Engineer: The starting nanobody is: QLQLVESGGGLVQPGGSLRLSCAASGFYAHQAYVAWVRQPHGKGLEYIATILLNPSTKYYSDSVKGRFTISRDNAKNTLYLQMNSLKPEDTAMYYCARWDFTVSSERDYKGQGTQVTVSS
Its target, a DinB-like domain-containing protein from Bacillales, is: MNFIEYDLLFESRNQLIGEISDLNETELDHRPSPGVWSIAQICHHLYLTEQVFTDVIANGIRERDFTTIIQKNIYLVSDRTKKFASPANLSPSANPFQLASIMDLLAESRDRLFQVLYEMDANTRLNKKKAKHPMFGDLSLDQWIELLSLHEQRHTKQIQEIKLSLL

Predicted complex (target, then binder):
Amino acid sequence: MNFIEYDLLFESRNQLIGEISDLNETELDHRPSPGVWSIAQICHHLYLTEQVFTDVIANGIRERDFTTIIQKNIYLVSDRTKKFASPANLSPSANPFQLASIMDLLAESRDRLFQVLYEMDANTRLNKKKAKHPMFGDLSLDQWIELLSLHEQRHTKQIQEIKLSLL
Amino acid sequence: QLQLVESGGGLVQPGGSLRLSCAASGFYAHQAYVAWVRQPHGKGLEYIATILLNPSTKYYSDSVKGRFTISRDNAKNTLYLQMNSLKPEDTAMYYCARWDFTVSSERDYKGQGTQVTVSS
């Protein structure tokens, strides 16, 4: 059994949950303007993204090892001054959410990722496996995991911005 | 600060039972993966059990499967390890540890431990 430290994923999720755990339904479903996601929609987008990343990681684990995989500058996604369009398959539901439903979705996608990593062969080396990312090209699987945390952190900052607008 | 505190260890006869507790602070236990591990004197750490965020899903090592049960009480932010049918080979220091995955580092986030001694 392989154990891999999830410090970045844990720290990111703990911060996200801290931002949303005390919000009521009105705050969760409020859209700041017609073209902007609500906090609930951002959380649903995070769920959808994690499910896709988990599929990529699960498939990449089964691929052969590579001697060297070039690290990419994935920290570009941390810059909130840059806009990134979301693919249509990662666009959130327009329907309202309850907090409990959002929390269940986030737990579901995180448990699925954990199960993939928990069940992988003890000899698997994620930094020797890769999968193609639409923006970054060939990305090692350890960078796929780091990117997931950076993407979540970016959206946590967006949630903080929305919360300030509610004051 | 993140903290895990183990308790409930002690001396017990073979066939006996103990319930260990793992109190978490500084984070939500239901949003983290916490595992029970043990270290027999002079030996390495042995994985025992993990409970997922959905608490109906649990993993156990083969050495304890059927005898030990992991559980979590979200209101108390505490995990438990119910140990039944204890054997002398279960004698060890027991830790709960935050289960962290990185590709490039090895880290242990565990408490001070609680001693379990199984002897006649």
């Amino acid at each position: 059994m392989n154990f891999i430290e999830y410090d970045l994923l844990f720290e990111s999720r703990n911060q996200l949950i801290g931002e949303i755990s005390d919000l009521n339904e009105t705050e969760l479903d409020h859209r700041p303007s017609p073209g902007v996601w609500s906090i609930a929609q951002i959380c649903h987008h995070l769920y959808l993204t994690e499910q896709v990343f988990t599929d990529v990681i699960a498939n990449g684990i089964r691929e052969r090892d590579f001697t060297t995989i070039i690290q990419k500058n994935i920290y570009l996604v941390s810059d909130r001054t840059k806009k990134f369009a979301s693919p249509a398959n990662l666009s959130p539901s327009a329907n309202p959410f309850q907090l409990a439903s959002i929390m269940d979705l986030l737990a579901e996608s995180r448990d699925r990722l954990f199960q993939v990593l928990y069940e992988m062969d003890a000899n698997t080396r994620l930094n020797k496996k890769k999968a193609k990312h639409p923006m970054f090209g060939d990305l090692s699987l350890d960078q796929w995991i780091e990117l997931l945390s950076l993407h979540e952190q970016r959206h946590t900052k967006q949630i903080q911005e929305i919360k300030l607008s509610l004051l | 600060q993140l903290q895990l505190v183990e308790s409930g260890g002690g001396l017990v006869q073979p066939g006996g039972s103990l319930r260990l507790s793992c109190a978490a602070s500084g984070f939500y236990a239901h949003q983290a993966y916490v595992a029970w591990v043990r270290q027999p004197h002079g030996k390495g750490l042995e994985y025992i059990a993990t409970i997922l965020l959905n608490p109906s899903t649990k993993y156990y090592s083969d050495s304890v499967k059927g005898r030990f049960t992991i559980s979590r009480d979200n209101a108390k932010n505490t995990l438990y390890l119910q140990m039944n049918s204890l054997k002398p080979e279960d004698t060890a220091m027991y830790y709960c540890a935050r289960w962290d995955f990185t590709v490039s580092s090895e880290r242990d986030y565990k408490g001070q431990g609680t001693q379990v001694t199984v002897s006649s």
How does the nanobody sit?

Analyst: All structures and binding effects here are computed, not measured. Numbering is sequential along each chain, with no antibody scheme. The binder lies against helices, with its Tyr33, Leu52, Leu53 and Asn54 gathered around target Asp111. Binder Trp99 rests on target Phe114 and Tyr118, while binder Leu2, Phe27, Ala32 and Arg98 surround target Phe10.

Engineer: The first step combines Y33F, L52I, T57R and S105G. What happens?

Analyst: Binder Tyr33 hydrogen-bonds to target Arg110 and Asp111, and Leu52 lies against target Asp111, Phe114 and Gln115. Binder Thr57 grazes that glutamine, while Ser105 has no lasting contact. Predicted affinity falls sharply, and no reliable pose emerges. Losing the tyrosine hydroxyl may matter, but the substitutions cannot be separated.

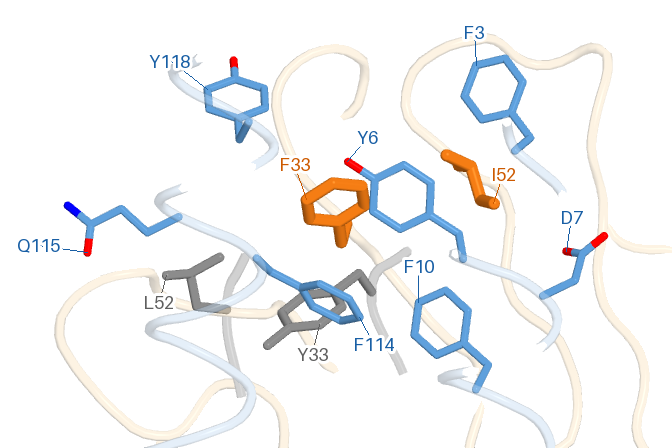
Y33F and L52I near target Phe10, Phe114 and Gln115, with old side chains gray, new ones orange and target residues blue. Here and below, any dashes link polar atoms that lie close in one sampled model; the text follows the consensus of the predictions, so the two can differ.

Engineer: What about R107N?

Analyst: Binder Arg107 makes no consistent contact with the target. Computed binding goes far down, and the binder's placement becomes uncertain. A positive charge is lost, but the contacts do not explain the result.

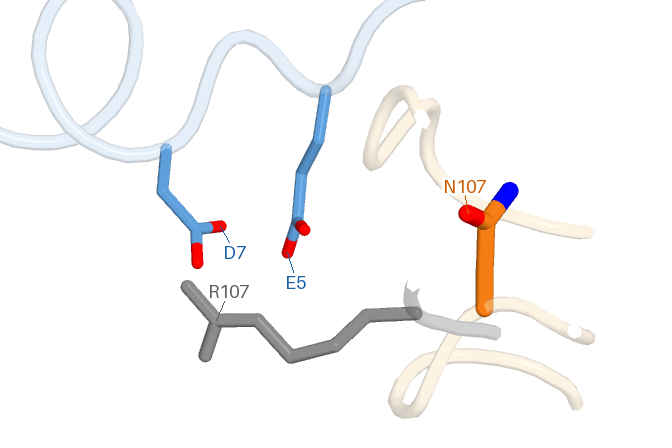
R107N laid onto the earlier pose, beside target Glu5 and Asp7.

Engineer: And D100A?

Analyst: Binder Asp100 only brushes target Tyr6. The substitution is expected to help, and this becomes the current lead. Ala100 lightly touches target Tyr6 and Asp7, and binder Arg107 gains a salt bridge to target Glu11. Removing a negative charge near this acidic patch probably eases repulsion.

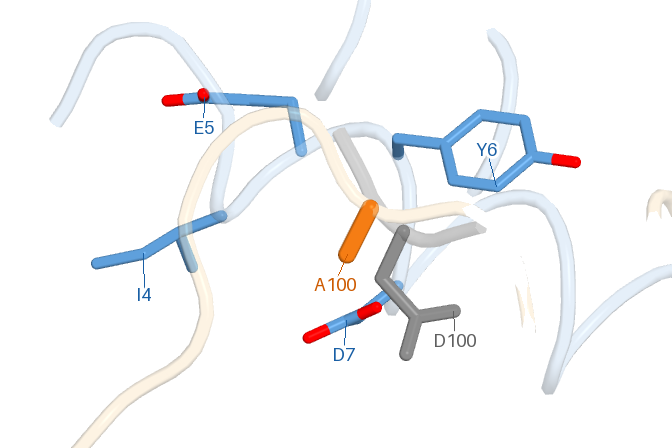
D100A beside target Glu5, Tyr6 and Asp7.

Engineer: With Ala100 carried forward, what does Y28Q do?

Analyst: Binder Tyr28 leans on target Ile17. Predicted affinity falls steeply, with no dependable pose. Flexible, polar glutamine probably covers that hydrophobic side chain less well than a ring does.

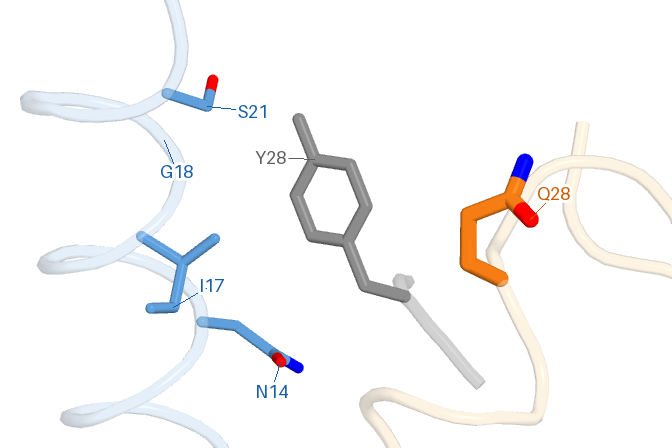
Y28Q near target Asn14, Ile17 and Ser21.

Engineer: How does Y59V fare?

Analyst: In the current lead, binder Tyr59 rests against target Tyr118. The change is expected to hurt badly, and the complex cannot be placed with confidence. Valine may be too short to reach the target's ring.

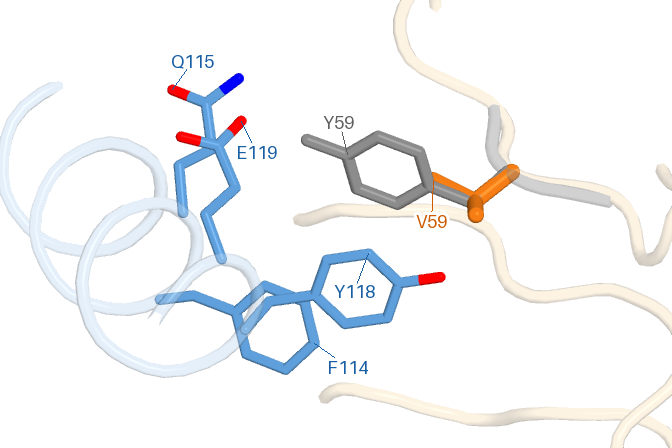
Y59V overlaid on the earlier pose, with target Gln115, Tyr118 and Glu119.

Engineer: What about L53P?

Analyst: Binder Leu53 contacts target Ala107, Arg110 and Asp111, and its backbone hydrogen-bonds to that aspartate. Computed binding goes down sharply, leaving no trustworthy pose. Proline has no backbone NH to donate, so it probably breaks that bond and may distort the loop.

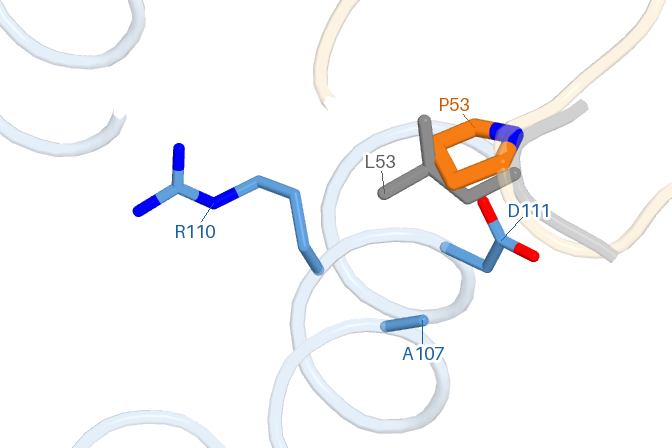
L53P laid onto the earlier pose, with target Ala107, Arg110 and Asp111.

Engineer: The next step groups Y28T, Y33F, L52N and T102F. What follows?

Analyst: Binder Tyr28 covers target Ile17, binder Tyr33 and Leu52 meet target Asp111 and Phe114, and binder Thr102 grazes target Phe3. Predicted affinity falls a long way, and the pose is unresolved. Packing and hydrogen bonding may both suffer, though no single substitution can be blamed.

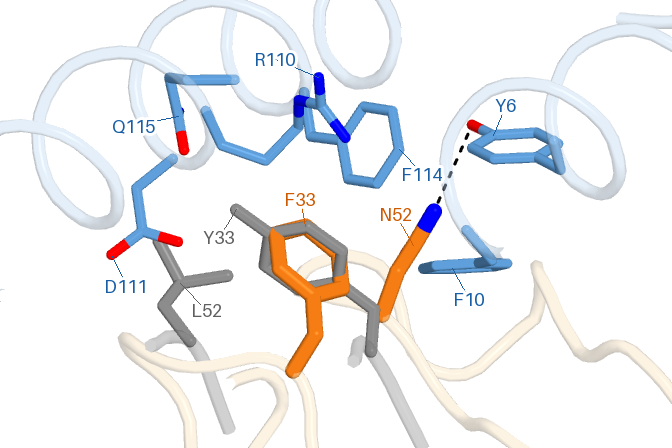
Y33F and L52N near target Arg110, Asp111, Phe114 and Gln115.

Engineer: And F101W, T102Q, E106H and R107K together?

Analyst: Binder Phe101 touches target Phe3, Tyr6 and Leu117. Binder Thr102 brushes target Phe3, binder Glu106 has no regular partner, and binder Arg107 pairs with target Glu11. Computed binding goes up, so all four enter the current lead. Trp101 rests on target Met1, while the other three hold no steady contact. With the salt bridge gone, the contacts do not explain the gain.

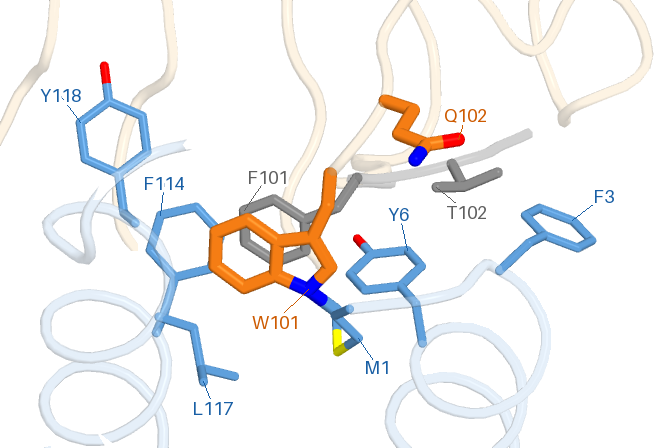
F101W and T102Q with target Met1, Phe3, Tyr6 and Leu117.

Engineer: What does W101P do from there?

Analyst: Binder Trp101 has just target Met1 as a partner. Predicted affinity rises greatly, making this the current lead. The pose shifts, and Pro101 nestles among target Tyr6, Phe114, Leu117 and Tyr118, its backbone hydrogen-bonding to Tyr6. Binder Tyr28 and Gln31 gain hydrogen bonds to target Ser21 and the Met103 backbone respectively, although binder Tyr47 loses its bond to target Tyr118. Compact, rigid proline probably shapes the loop to fit this hydrophobic patch.

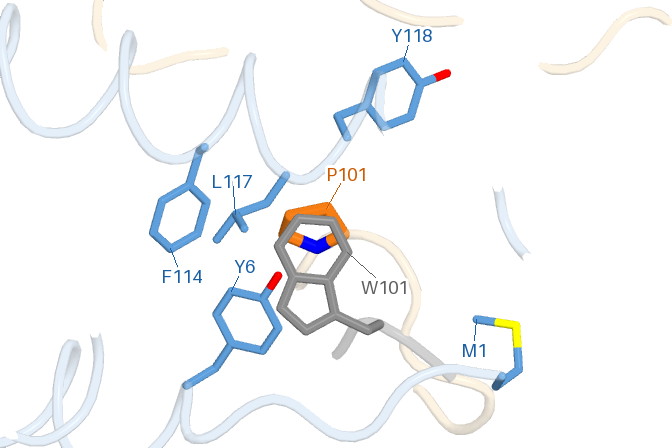
W101P with target Met1, Tyr6, Phe114, Leu117 and Tyr118.

Engineer: How about Q102Y?

Analyst: Binder Gln102 now hydrogen-bonds to the backbone of target Tyr118 and Met120. Replacing it is expected to hurt severely. Tyr102 merely skims target Phe3, and binder Pro101 loses its hold on target Tyr6. The glutamine amide seems to fasten the loop in a way the bulky ring cannot.

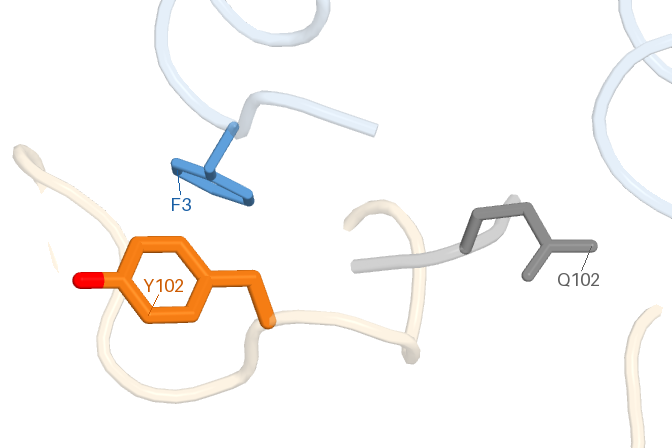
Q102Y near target Phe3, with the old binder laid onto the new pose.

Engineer: What comes of combining Y33F, L52N, L53P and P101F?

Analyst: Binder Tyr33, Leu52 and Leu53 all engage target Asp111, while binder Pro101 sits in the hydrophobic patch. Computed binding goes far down, and no convincing pose remains. Disturbing both regions is a plausible cause, but the individual shares are unknown.

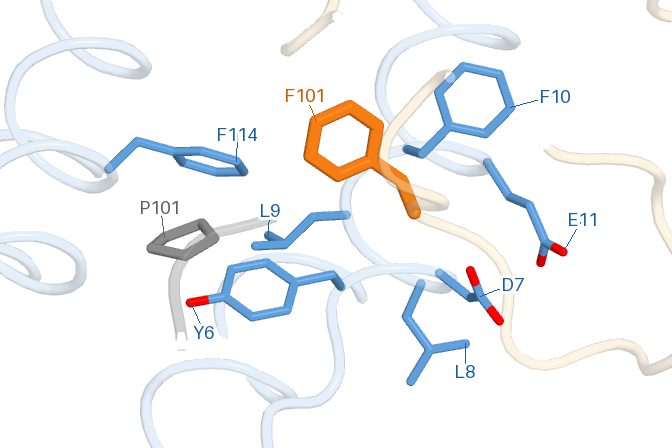
P101F overlaid on the earlier pose, with target Tyr6, Phe10 and Phe114.

Engineer: And L53V?

Analyst: Binder Leu53 still spans target Ala107, Arg110 and Asp111. Predicted affinity falls. Val53 keeps the backbone bond to target Asp111 but packs only against Ala107, and binder Leu2 and Phe27 leave target Phe10. Leucine's longer reach appears to count alongside its backbone bond.

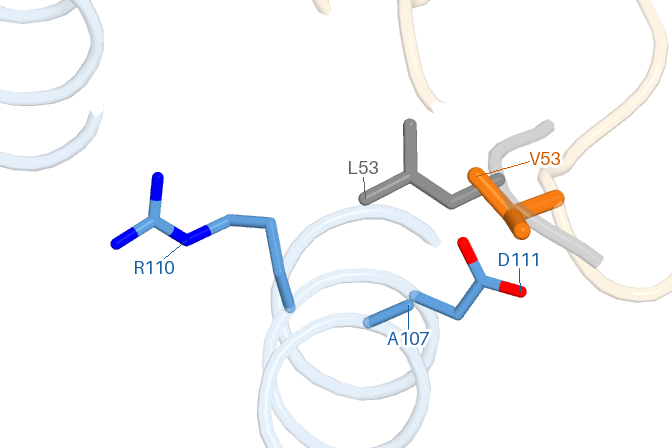
L53V beside target Ala107, Arg110 and Asp111.

Engineer: What does A100G do?

Analyst: Binder Ala100 now sits against target Tyr6. Computed binding goes down steeply. Gly100 has no stable contact, and binder Pro101 loses its bond to that tyrosine. The alanine methyl probably supplies packing and restrains a loop that glycine loosens.

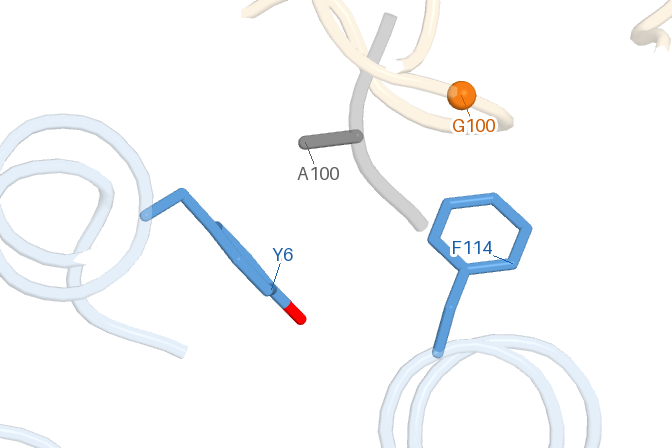
A100G with target Tyr6 and Phe114.

Engineer: How does the step with F27W, Y28L, Y33S and V103Q turn out?

Analyst: Binder Phe27 touches target Phe10, and binder Tyr28 meets target Ile17 and Ser21. Binder Tyr33 bonds to target Arg110 and Asp111, while binder Val103 grazes target Met1 and Tyr6. The set is expected to hurt greatly. In a shifted pose, Trp27 brushes target Asn14, Leu28 disengages, Ser33 touches target Phe114, and Gln103 meets target Asn2 and Phe3. Losing both tyrosines may contribute, though neither is isolated here.

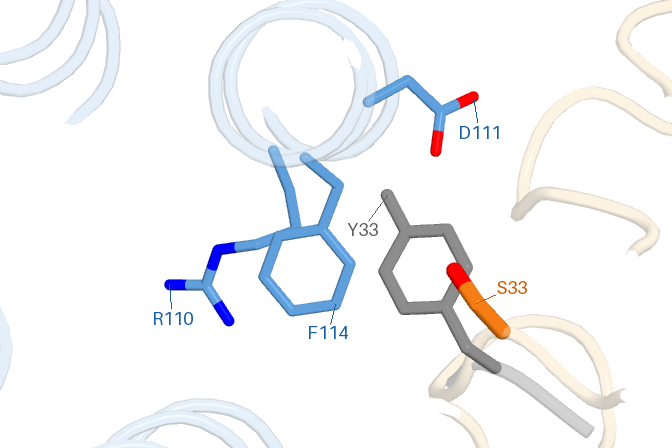
Y33S near target Arg110, Asp111 and Phe114.

Engineer: What about Y33N alone?

Analyst: Binder Tyr33 hydrogen-bonds to the target's Asp111 side chain and the backbone of Arg110 and Asp111, and lies against target Arg110 and Phe114. Predicted affinity falls sharply. Asn33 retains only the Phe114 contact. Although polar, asparagine is probably too short to reach those bonding partners.

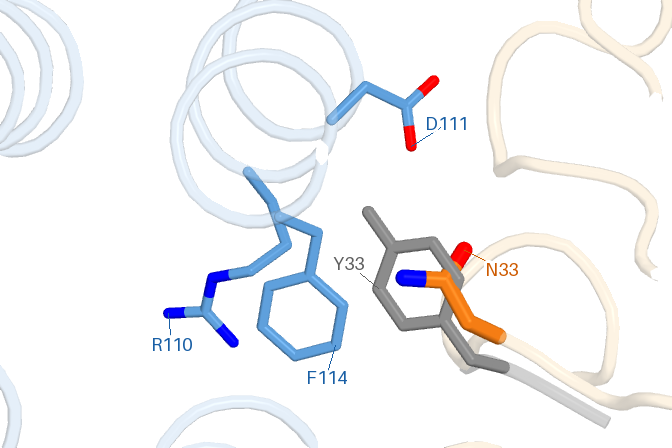
Y33N with target Arg110, Asp111 and Phe114.

Engineer: And R98G?

Analyst: Binder Arg98 forms a salt bridge with target Asp7 and lies along target Phe10. Computed binding goes down heavily, with no reliable placement. Glycine offers neither the charge nor the long side chain, which likely explains the loss.

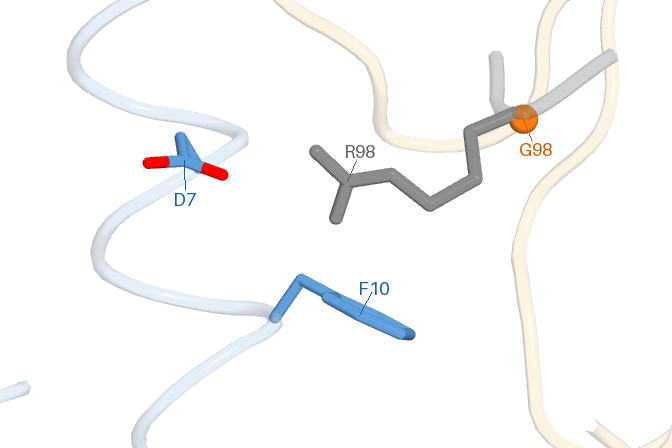
R98G beside target Asp7 and Phe10.

Engineer: What does P101F do by itself?

Analyst: Binder Pro101 contacts target Tyr6, Phe114, Leu117 and Tyr118. The substitution is expected to hurt a great deal. Phe101 instead meets target Met1, Leu117 and Met120, and binder Tyr28 and Gln31 lose the hydrogen bonds that came with proline. As with tryptophan, a large aromatic seems unable to reproduce proline's fit.

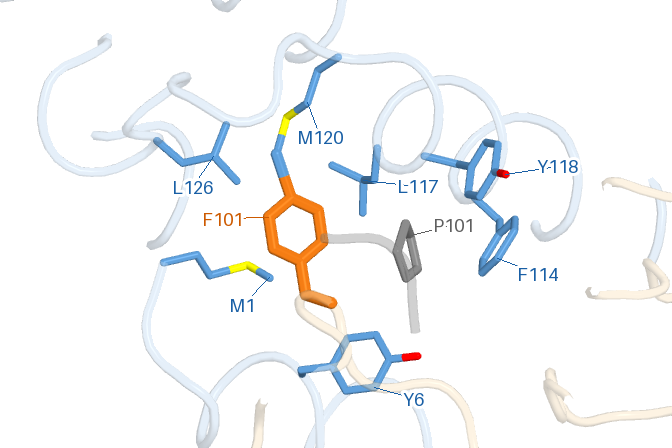
P101F with target Met1, Tyr6, Leu117 and Met120.

Engineer: How does L52F compare?

Analyst: Binder Leu52 rests on target Asp111 and Gln115. Predicted affinity is essentially unchanged, so the current lead keeps leucine. Phe52 retains both contacts and adds target Phe114, and binder Tyr59 gains a hydrogen bond to target Gln115. There seems to be room for a ring, but the extra contacts bring no clear benefit.

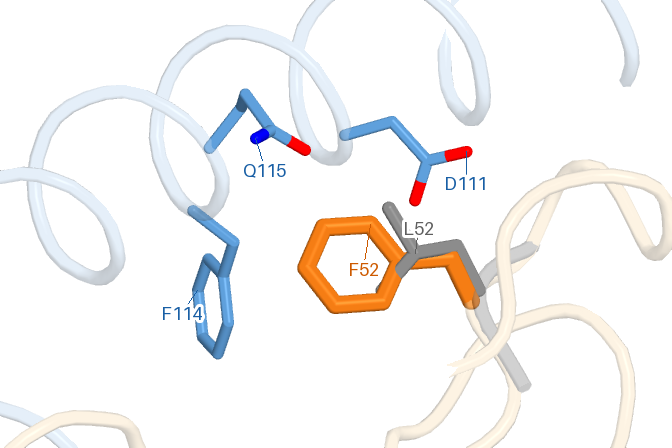
L52F beside target Asp111, Phe114 and Gln115.

Engineer: Which design ranks highest overall?

Analyst: The one carrying D100A, F101P, T102Q, E106H and R107K, with predicted affinity far above the start and a confidently modelled interface: QLQLVESGGGLVQPGGSLRLSCAASGFYAHQAYVAWVRQPHGKGLEYIATILLNPSTKYYSDSVKGRFTISRDNAKNTLYLQMNSLKPEDTAMYYCARWAPQVSSHKDYKGQGTQVTVSS

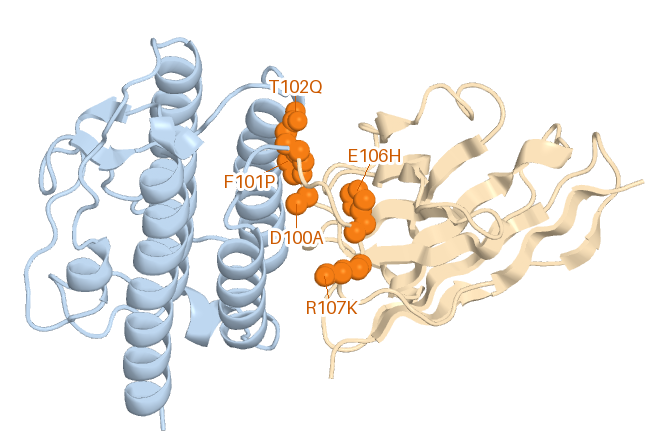
The whole final complex, with the target pale blue, the binder pale orange and side chains that differ from the start as orange spheres.

Engineer: So what does this target want from a binder?

Analyst: The predictions favor surrounding target Asp111 with hydrogen bonds from binder Tyr33 and the backbone of Leu53 and Asn54, with leucine or phenylalanine at position 52. They favor binder Arg98 opposite target Asp7, and binder aromatics on the hydrophobic helix surfaces: Phe27 on target Phe10, Tyr28 on target Ile17, and Tyr59 and Trp99 on target Tyr118. In the binder's long loop, they prefer small, uncharged Ala100, rigid Pro101 in the hydrophobic patch, and the Gln102 amide reaching target backbone.

They argue against shortening binder residues 28, 33, 53, 59 or 98, and against proline at 53, aspartate or glycine at 100, large aromatics at 101 and tyrosine at 102. Even position 107 calls for care despite its unsteady contacts: every lead keeps a positive charge there, and asparagine is expected to hurt badly.